Interviewer: The target is glutamyl-tRNA synthetase from Lactobacillaceae: MPYKLKVKTDGKETIYERKEAPMLENLLDALKVQRQEIVMYSDPKKLPTDKDNERLLSLRAEFAANFWKNGLTKKDVLSGVTAIEGLTSIVNAINETLGSPLSEDDLEEKKDNEKPKK

The starting nanobody, numbered sequentially rather than by an antibody scheme, is: EVQVVESGGGLVQPGGSLRLSCAASGFTFPPVKINWGWYRQAPGNQHERVAIILHNGITFYPDSVKGRFTISRDNAKNTGYLQMNSLKSEDTAVYYCAASSPVNPARFYWGQGTQVTVSS

Backbone model:
């Protein structure tokens, strides 16, 4: 299943497409995104800040540029990817690279293992 | 419009248990998995997060509740839960559910709160 990302540049929309599975270089970038999420929630007495979210967005844009390639730059992602639909495509690709897709329940193992007999 | 509604609060004796529930709806382009947080606030105190489960399954608990509180979720129902065991008087507070999309995790949507009172 190909990964697609819509990017607007100078009023034109380009659809970047990746048909290959994520490679190890993509995993390294995805782990940086995951680490930022861990950091922004590590202190229970602090709420995430705008700076935390900016940092996260920057790392997601970096992932996207390296994942879709074909001349796509981080700047192109930040200026040309839509805030809801486009960003969701990037987050989906990151989660699939980490083995945790947004559309699947990956916690079924815990429920099954803890079912009590009645 | 995103809506978050918690339930399950009440009065319980020290050492007792209580389970809070939280339902979320109305996310634009809704993901199957969202981030769930539980916060509490006692009068005169600042709020404290007592549990969070991220969309990717990562959880955090402060030392004050670790081993006693468990966050869980049912992704199919867009529902989060907080199981509170071995309750102490210092756990008395209004408990708030918070939900956010993994797309914009710093933007939390909050419930109205449910009172938990631990008293003899």
């Amino acid at each position: 299943m190909p990964y697609k990302l819509k990017v607007k540049t100078d009023g034109k929309e380009t659809i970047y497409e990746r048909k290959e599975a994520p490679m190890l270089e993509n995993l390294l970038d995805a782990l940086k995104v995951q680490r930022q999420e861990i950091v922004m929630y590590s202190d229970p007495k602090k709420l995430p800040t705008d700076k935390d979210n900016e940092r996260l967005l920057s790392l997601r844009a970096e992932f996207a540029a390296n994942f879709w390639k074909n001349g796509l730059t981080k700047k192109d992602v930040l200026s040309g990817v839509t805030a809801i639909e486009g960003l969701t495509s990037i987050v989906n690709a990151i989660n699939e690279t980490l083995g945790s897709p947004l559309s699947e329940d990956d916690l079924e193992e815990k429920k099954d293992n803890e079912k009590p007999k009645k | 419009e995103v809506q978050v509604v918690e339930s399950g609060g009440g009065l319980v004796q020290p050492g007792g248990s209580l389970r809070l529930s939280c339902a979320a709806s109305g996310f634009t382009f809704p993901p199957v998995k969202i981030n769930w947080g539980w916060y509490r606030q006692a009068p005169g105190n600042q709020h404290e997060r007592v549990a969070i489960i991220l969309h990717n399954g990562i959880t955090f608990y402060p030392d004050s509740v670790k081993g006693r509180f468990t966050i869980s979720r049912d992704n199919a129902k867009n529902t989060g839960y907080l199981q509170m065991n071995s309750l102490k008087s210092e756990d008395t507070a209004v408990y708030y559910c918070a939900a956010s999309s993994p797309v914009n995790p710093a933007r939390f949507y909050w419930g109205q709160g449910t009172q938990v009172t631990v008293s003899s």

All structures here are modelled, so every effect on binding is a prediction, not a measurement.

Would a candidate with K33→F in CDR1 and F108→I in CDR3 bind more weakly than the starting design, or more strongly?

Designer: More strongly, by prediction. Binder K33 hydrogen-bonds to the backbone of target P101 and lies against L102, E104 and D105. In a shifted pose, F33 instead covers target T88 and V91, while binder position 108 trades target Y41 for L47. Both new contacts suit nonpolar side chains, but neither substitution can take the credit alone. This becomes the working design.

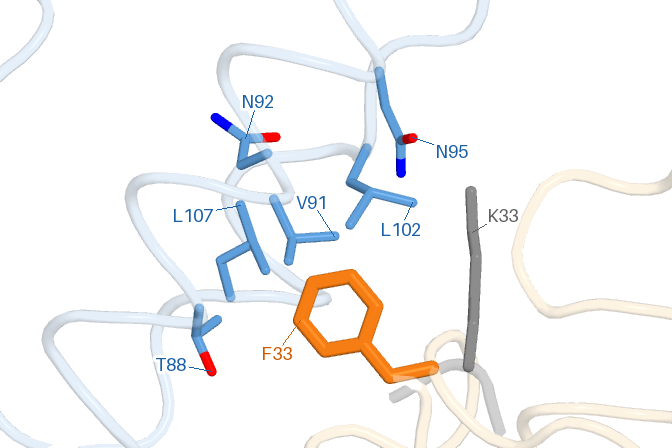
K33→F near target T88, V91 and L102, with the old binder laid onto the new pose, the old side chain gray, the new one orange and target residues blue. Here and below, any dashes link polar atoms that lie close in one sampled model; the text counts only contacts that most of the models share.

Interviewer: Does binding survive F29→D in CDR1 and I52→D in CDR2 intact?

Designer: No, it is predicted to weaken greatly, and both are dropped. Binder F29 rests on target I84, which D29 only grazes. Binder D52 meets target Y41 as isoleucine does, but brings a charge. The pose moves, adding some contacts but breaking the hydrogen bond from binder N104 to target N53. Carboxylates probably pay heavily for shedding water against these largely nonpolar surfaces, though the blame cannot be divided.

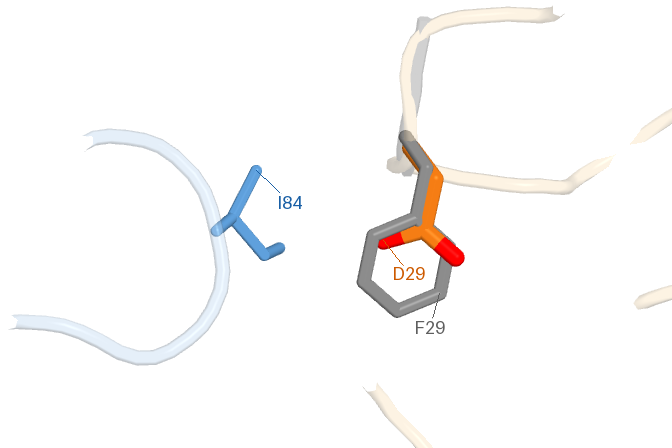
F29→D beside target I84, with the old binder laid onto the new pose.

Interviewer: Is L54→S in CDR2, together with V103→L in CDR3, favourable or unfavourable for binding?

Designer: Unfavourable in the model, so the working design stands. Binder L54 leans on target Y41, whereas the small, polar serine finds no lasting partner. Binder L103 keeps valine's contact with target L87 and adds A83 and I84 as the pose shifts. Uncovering the tyrosine is a plausible cost, but this pair alone cannot establish that.

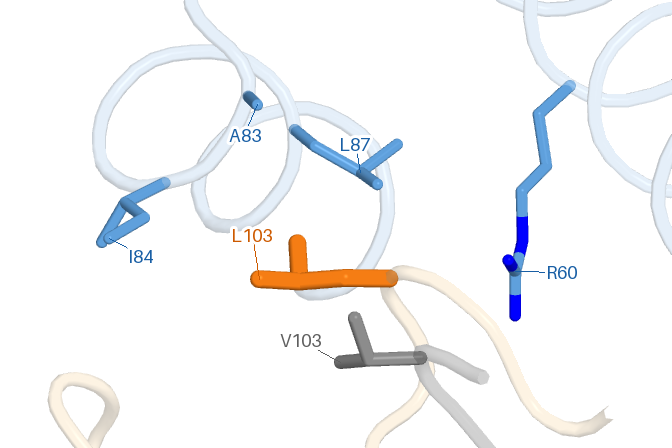
V103→L among target R60, A83, I84 and L87.

Interviewer: What is the predicted binding consequence of N104→Y in CDR3?

Designer: None. Binder N104 hydrogen-bonds to target N53. With the pose adjusted, tyrosine lies against that residue and bonds to target D50 instead. One polar interaction seems to replace another, and asparagine stays.

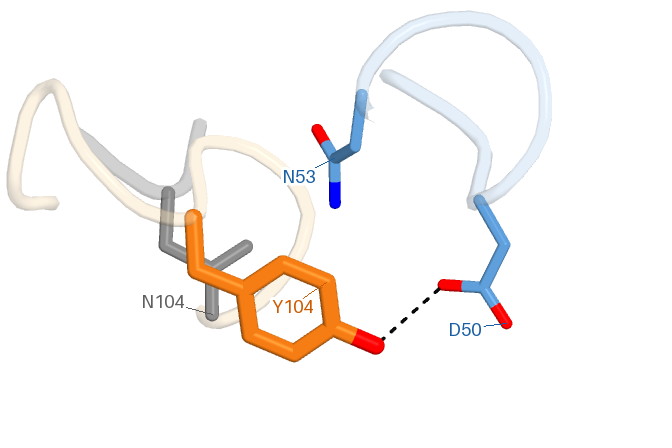
N104→Y with target D50 and N53.

Interviewer: Does N56→L in CDR2 impair binding?

Designer: Yes, predicted binding is impaired. Binder N56 hydrogen-bonds to target E37, which a leucine side chain cannot do, and L56 settles against target N95. Binder framework residue R49 also loses its packing with target Y41 and its backbone hydrogen bond to P44. The glutamate appears to want a donor here, so N56 is kept.

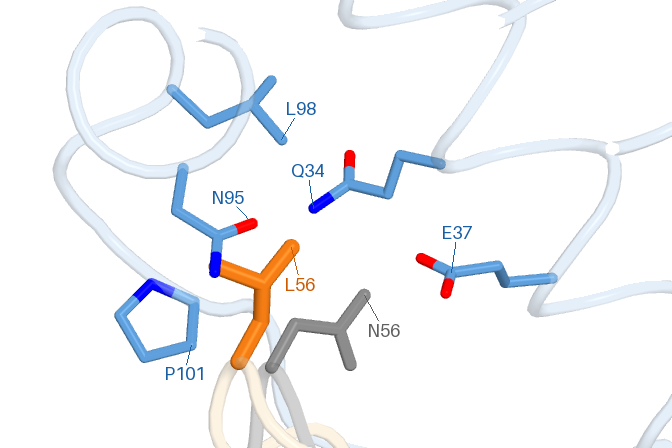
N56→L near target Q34, E37 and N95.

Interviewer: If I58→T went into CDR2, would the complex be more or less stable?

Designer: About equally stable, as computed. Binder I58 sits against target Q34, while threonine, in a shifted pose, merely brushes target P101 and L102. The backbone of binder A106 gains a hydrogen bond to target N53, and binder I108 leaves target L47. These changes may cancel, and the candidate is set aside.

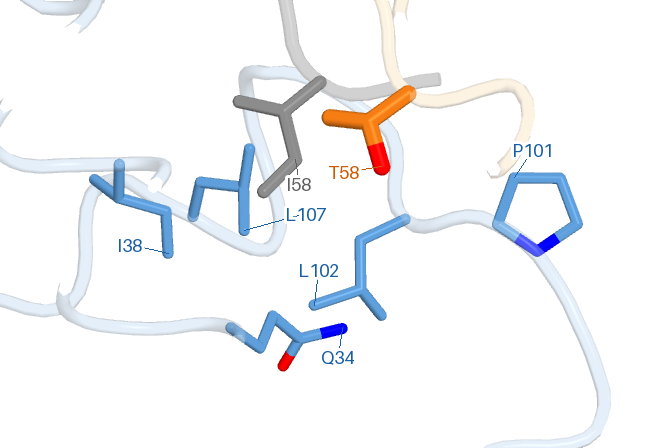
I58→T with target Q34, I38, P101 and L102.

Interviewer: Would the L54→Y candidate bind more weakly than the working design, or more strongly?

Designer: Far more weakly, the prediction says. Binder L54 lies against target Y41, but with tyrosine there is no reliable model of the complex, so there are no new contacts to interpret. The larger ring may not fit, though that is only an inference. Leucine remains.

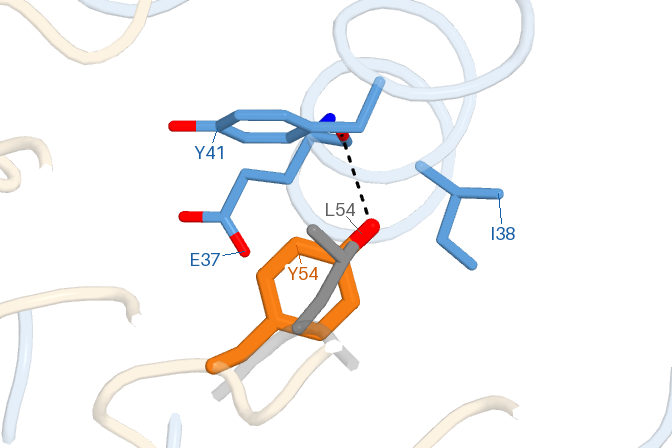
L54→Y with target E37, I38 and Y41.

Interviewer: Does binding survive G26→V in CDR1 intact?

Designer: Yes, it is expected to stay intact. Neither glycine nor valine makes a persistent contact with the target, which probably explains the indifference. The substitution is not carried forward.

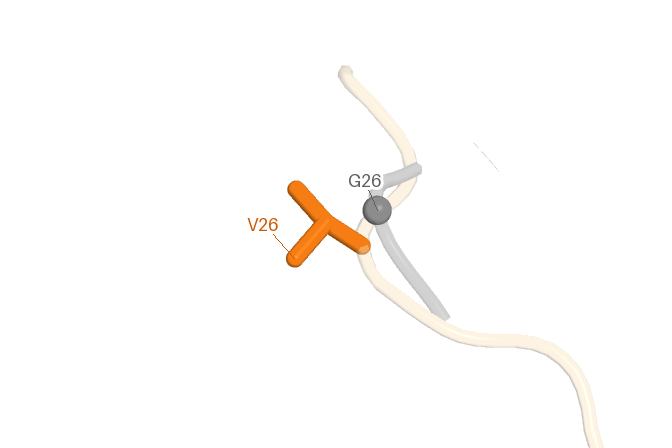
G26→V, with the old binder laid onto the new pose and no target residue close enough to draw.

Interviewer: Is F29→Q favourable or unfavourable?

Designer: Neither; it looks neutral in the model. Binder Q29 preserves phenylalanine's contact with target I84 and adds a hydrogen bond to target T88. The pose shifts, and the backbone of binder A106 bonds to target N53. An aromatic ring seems dispensable here, yet the added bonds bring no clear gain, perhaps because they only replace bonds to water. F29 stays.

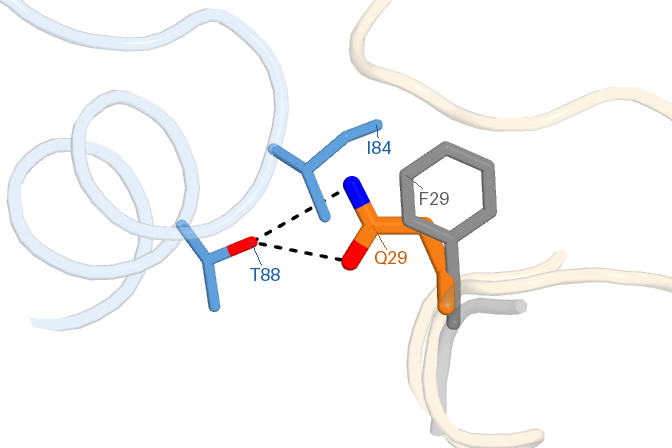
F29→Q beside target I84 and T88, with the old binder laid onto the new pose.

Interviewer: Give me a verdict on the predicted effect of L54→I on binding.

Designer: None. Isoleucine still meets target Y41 and also reaches E37, while binder Q46 picks up target K45. Set beside the serine and tyrosine candidates, this suggests that position 54 suits a medium-sized aliphatic side chain, with either branching pattern. The working design keeps leucine.

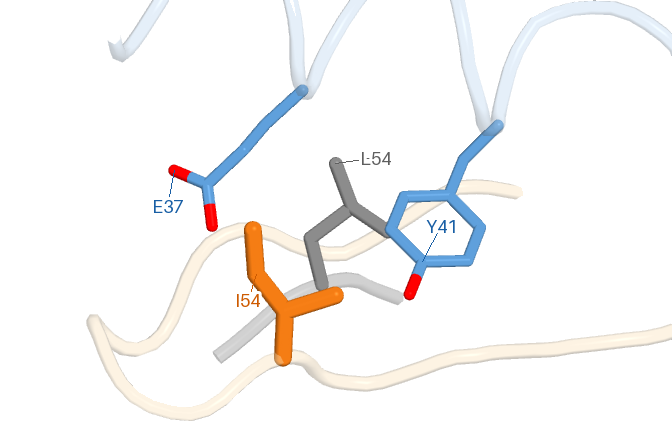
L54→I next to target E37 and Y41.

Interviewer: Does combining N56→L with N104→Q impair binding?

Designer: Yes, modelled binding suffers, and neither is adopted. Binder L56 again swaps the hydrogen bond to target E37 for contact with N95. Binder Q104, a longer amide, loses the bond to target N53 and finds no regular partner. As the pose moves, binder R49 suffers the same losses as before and binder F29 leaves target I84. Since N56→L is unfavourable alone, glutamine's share is unclear.

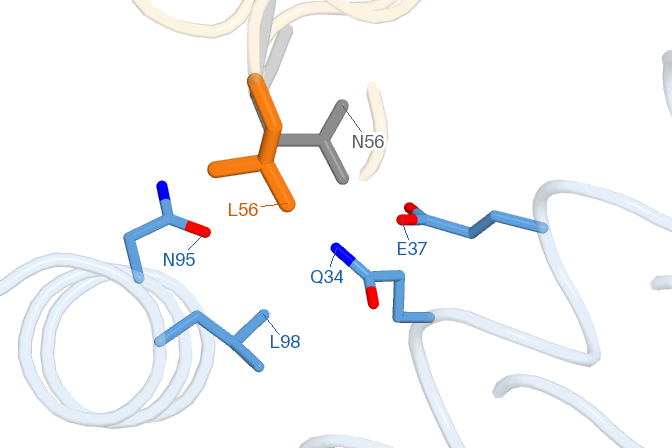
N56→L among target Q34, E37, N95 and L98.

Interviewer: With N35→D in CDR1 and S100→R in CDR3, would the complex be more or less stable?

Designer: Less stable, by prediction, so both are discarded. Binder N35 and S100 only skim target Y41. Aspartate does likewise, while arginine hydrogen-bonds to target Y41 and N53. In the altered pose, binder L54 gains target E37 and binder P105 loses target M40. The contacts do not clearly explain the decline, though partly burying new charges could outweigh the added bonds.

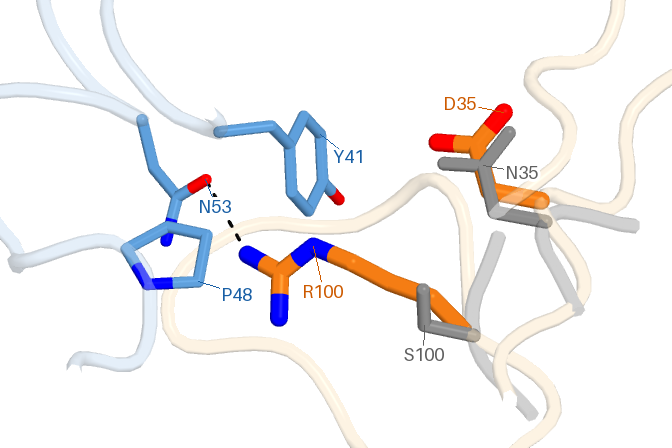
S100→R and N35→D with target Y41, P48 and N53.

Interviewer: Would V32→I in CDR1 make binding weaker or stronger?

Designer: Probably neither; the predictions are roughly equal. Binder V32 has no consistent partner in the working design, and the longer isoleucine reaches target L102. That nonpolar contact apparently adds little, so valine is retained.

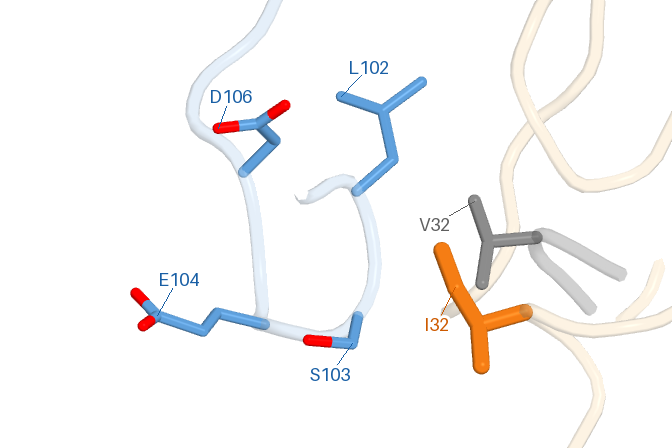
V32→I near target L102, S103, E104 and D106.

Interviewer: Does binding come through F60→Y in CDR2 intact?

Designer: No, it weakens in the model. Both rings lie against target I38 and Y41, although the pose shifts, so the contacts offer no explanation. The added hydroxyl may be awkward to accommodate on this mostly nonpolar patch. Phenylalanine stays.

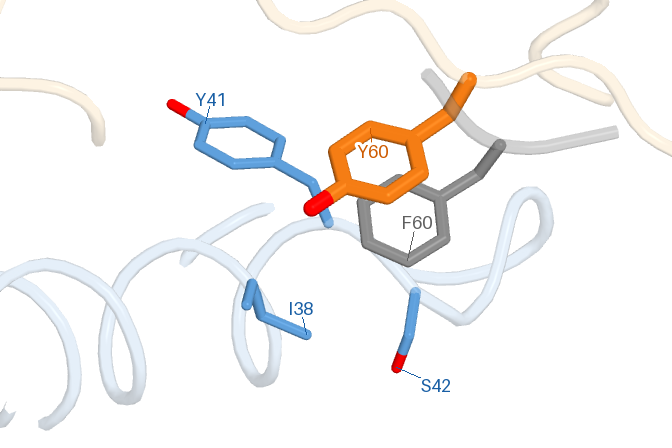
F60→Y beside target I38, Y41 and S42.

Interviewer: Is V103→L on its own favourable or unfavourable?

Designer: Favourable, as predicted by the model, and it enters the working design. Binder V103 touches target L87, while leucine spans target I84, L87 and V91, although binder F29 loses its contact with I84. The longer side chain seems to cover this hydrophobic patch more fully. That also points to L54→S as the likely liability when the two are paired.

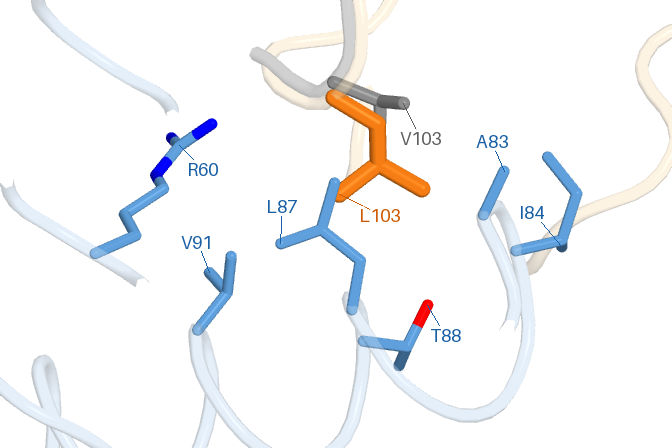
V103→L with target I84, L87, T88 and V91.

Interviewer: What is the predicted consequence of F33→K for binding?

Designer: Improvement. Binder F33 covers target T88 and V91, whereas the restored lysine holds no lasting contact, even with its original partners. The pose shifts and binder V32 meets target T88, while binder N35 loses a hydrogen bond to target Y41 and binder P62 leaves target P44. These contacts do not readily explain the gain, but lysine is carried forward. The first candidate's advantage may therefore come from F108→I, or position 33's preference may depend on having L103.

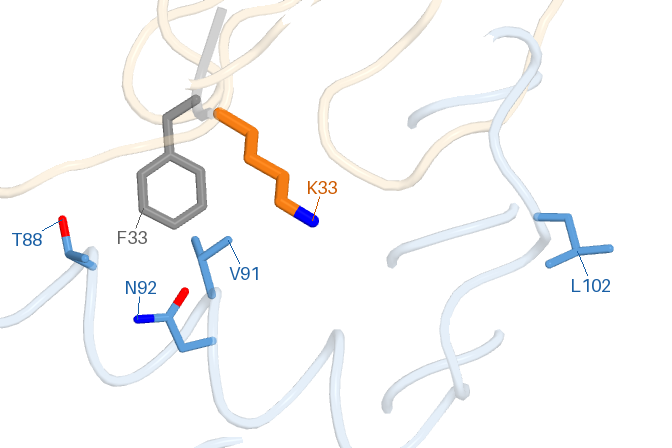
F33→K near target T88, V91, N92 and L102.

Interviewer: Does F29→V together with L103→F impair binding?

Designer: Yes, it is predicted to, and the working design is unchanged. Binder F29 is back against target I84 in that design, and valine keeps the contact. Binder F103 retains target I84 and L87 and adds T88 and V91. Touching more need not mean fitting better: the ring may crowd the patch, or the smaller valine may cover it less well. The pair leaves this unresolved.

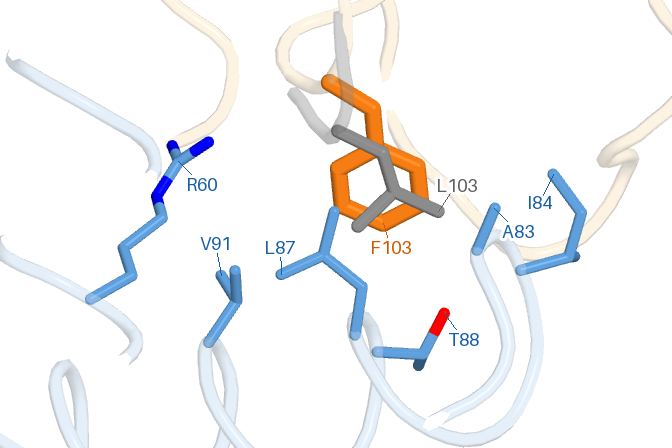
L103→F among target I84, L87, T88 and V91.

Interviewer: Which design ranks best overall?

Designer: The one carrying V103→L and F108→I, with lysine at position 33 as at the start. It is predicted to bind far better than the starting design, and its interface is modelled with confidence: EVQVVESGGGLVQPGGSLRLSCAASGFTFPPVKINWGWYRQAPGNQHERVAIILHNGITFYPDSVKGRFTISRDNAKNTGYLQMNSLKSEDTAVYYCAASSPLNPARIYWGQGTQVTVSS

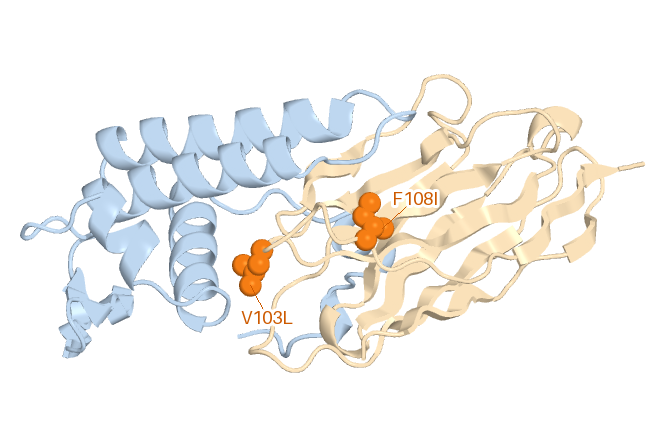
The whole final complex, with the target pale blue, the binder pale orange and side chains that differ from the start as orange spheres.

Interviewer: What does this target want from a binder?

Designer: The predictions favour nonpolar cover around target Y41, supplied by binder I52, L54 and F60, with binder R49 alongside bonding to the target backbone. Position 54 accepts leucine or isoleucine, and position 60 prefers phenylalanine to tyrosine. They also favour leucine at binder 103, against target I84 and L87, while binder Y39, I108 and W110 gather around target L47.

The polar sites appear to want hydrogen-bonding partners: binder H55 and N56 for target E37, binder N104 and the A106 backbone for target N53, and the binder P102 backbone for target R60. Binder positions 26, 29, 32, 58 and 104 each tolerate a substitution without clear benefit.

The predictions argue against tyrosine at binder 54 or 60, leucine at 56 and probably serine at 54. On the less certain evidence of paired substitutions, they also discourage new charges beside target Y41 or I84, and valine at binder 29 combined with phenylalanine at 103.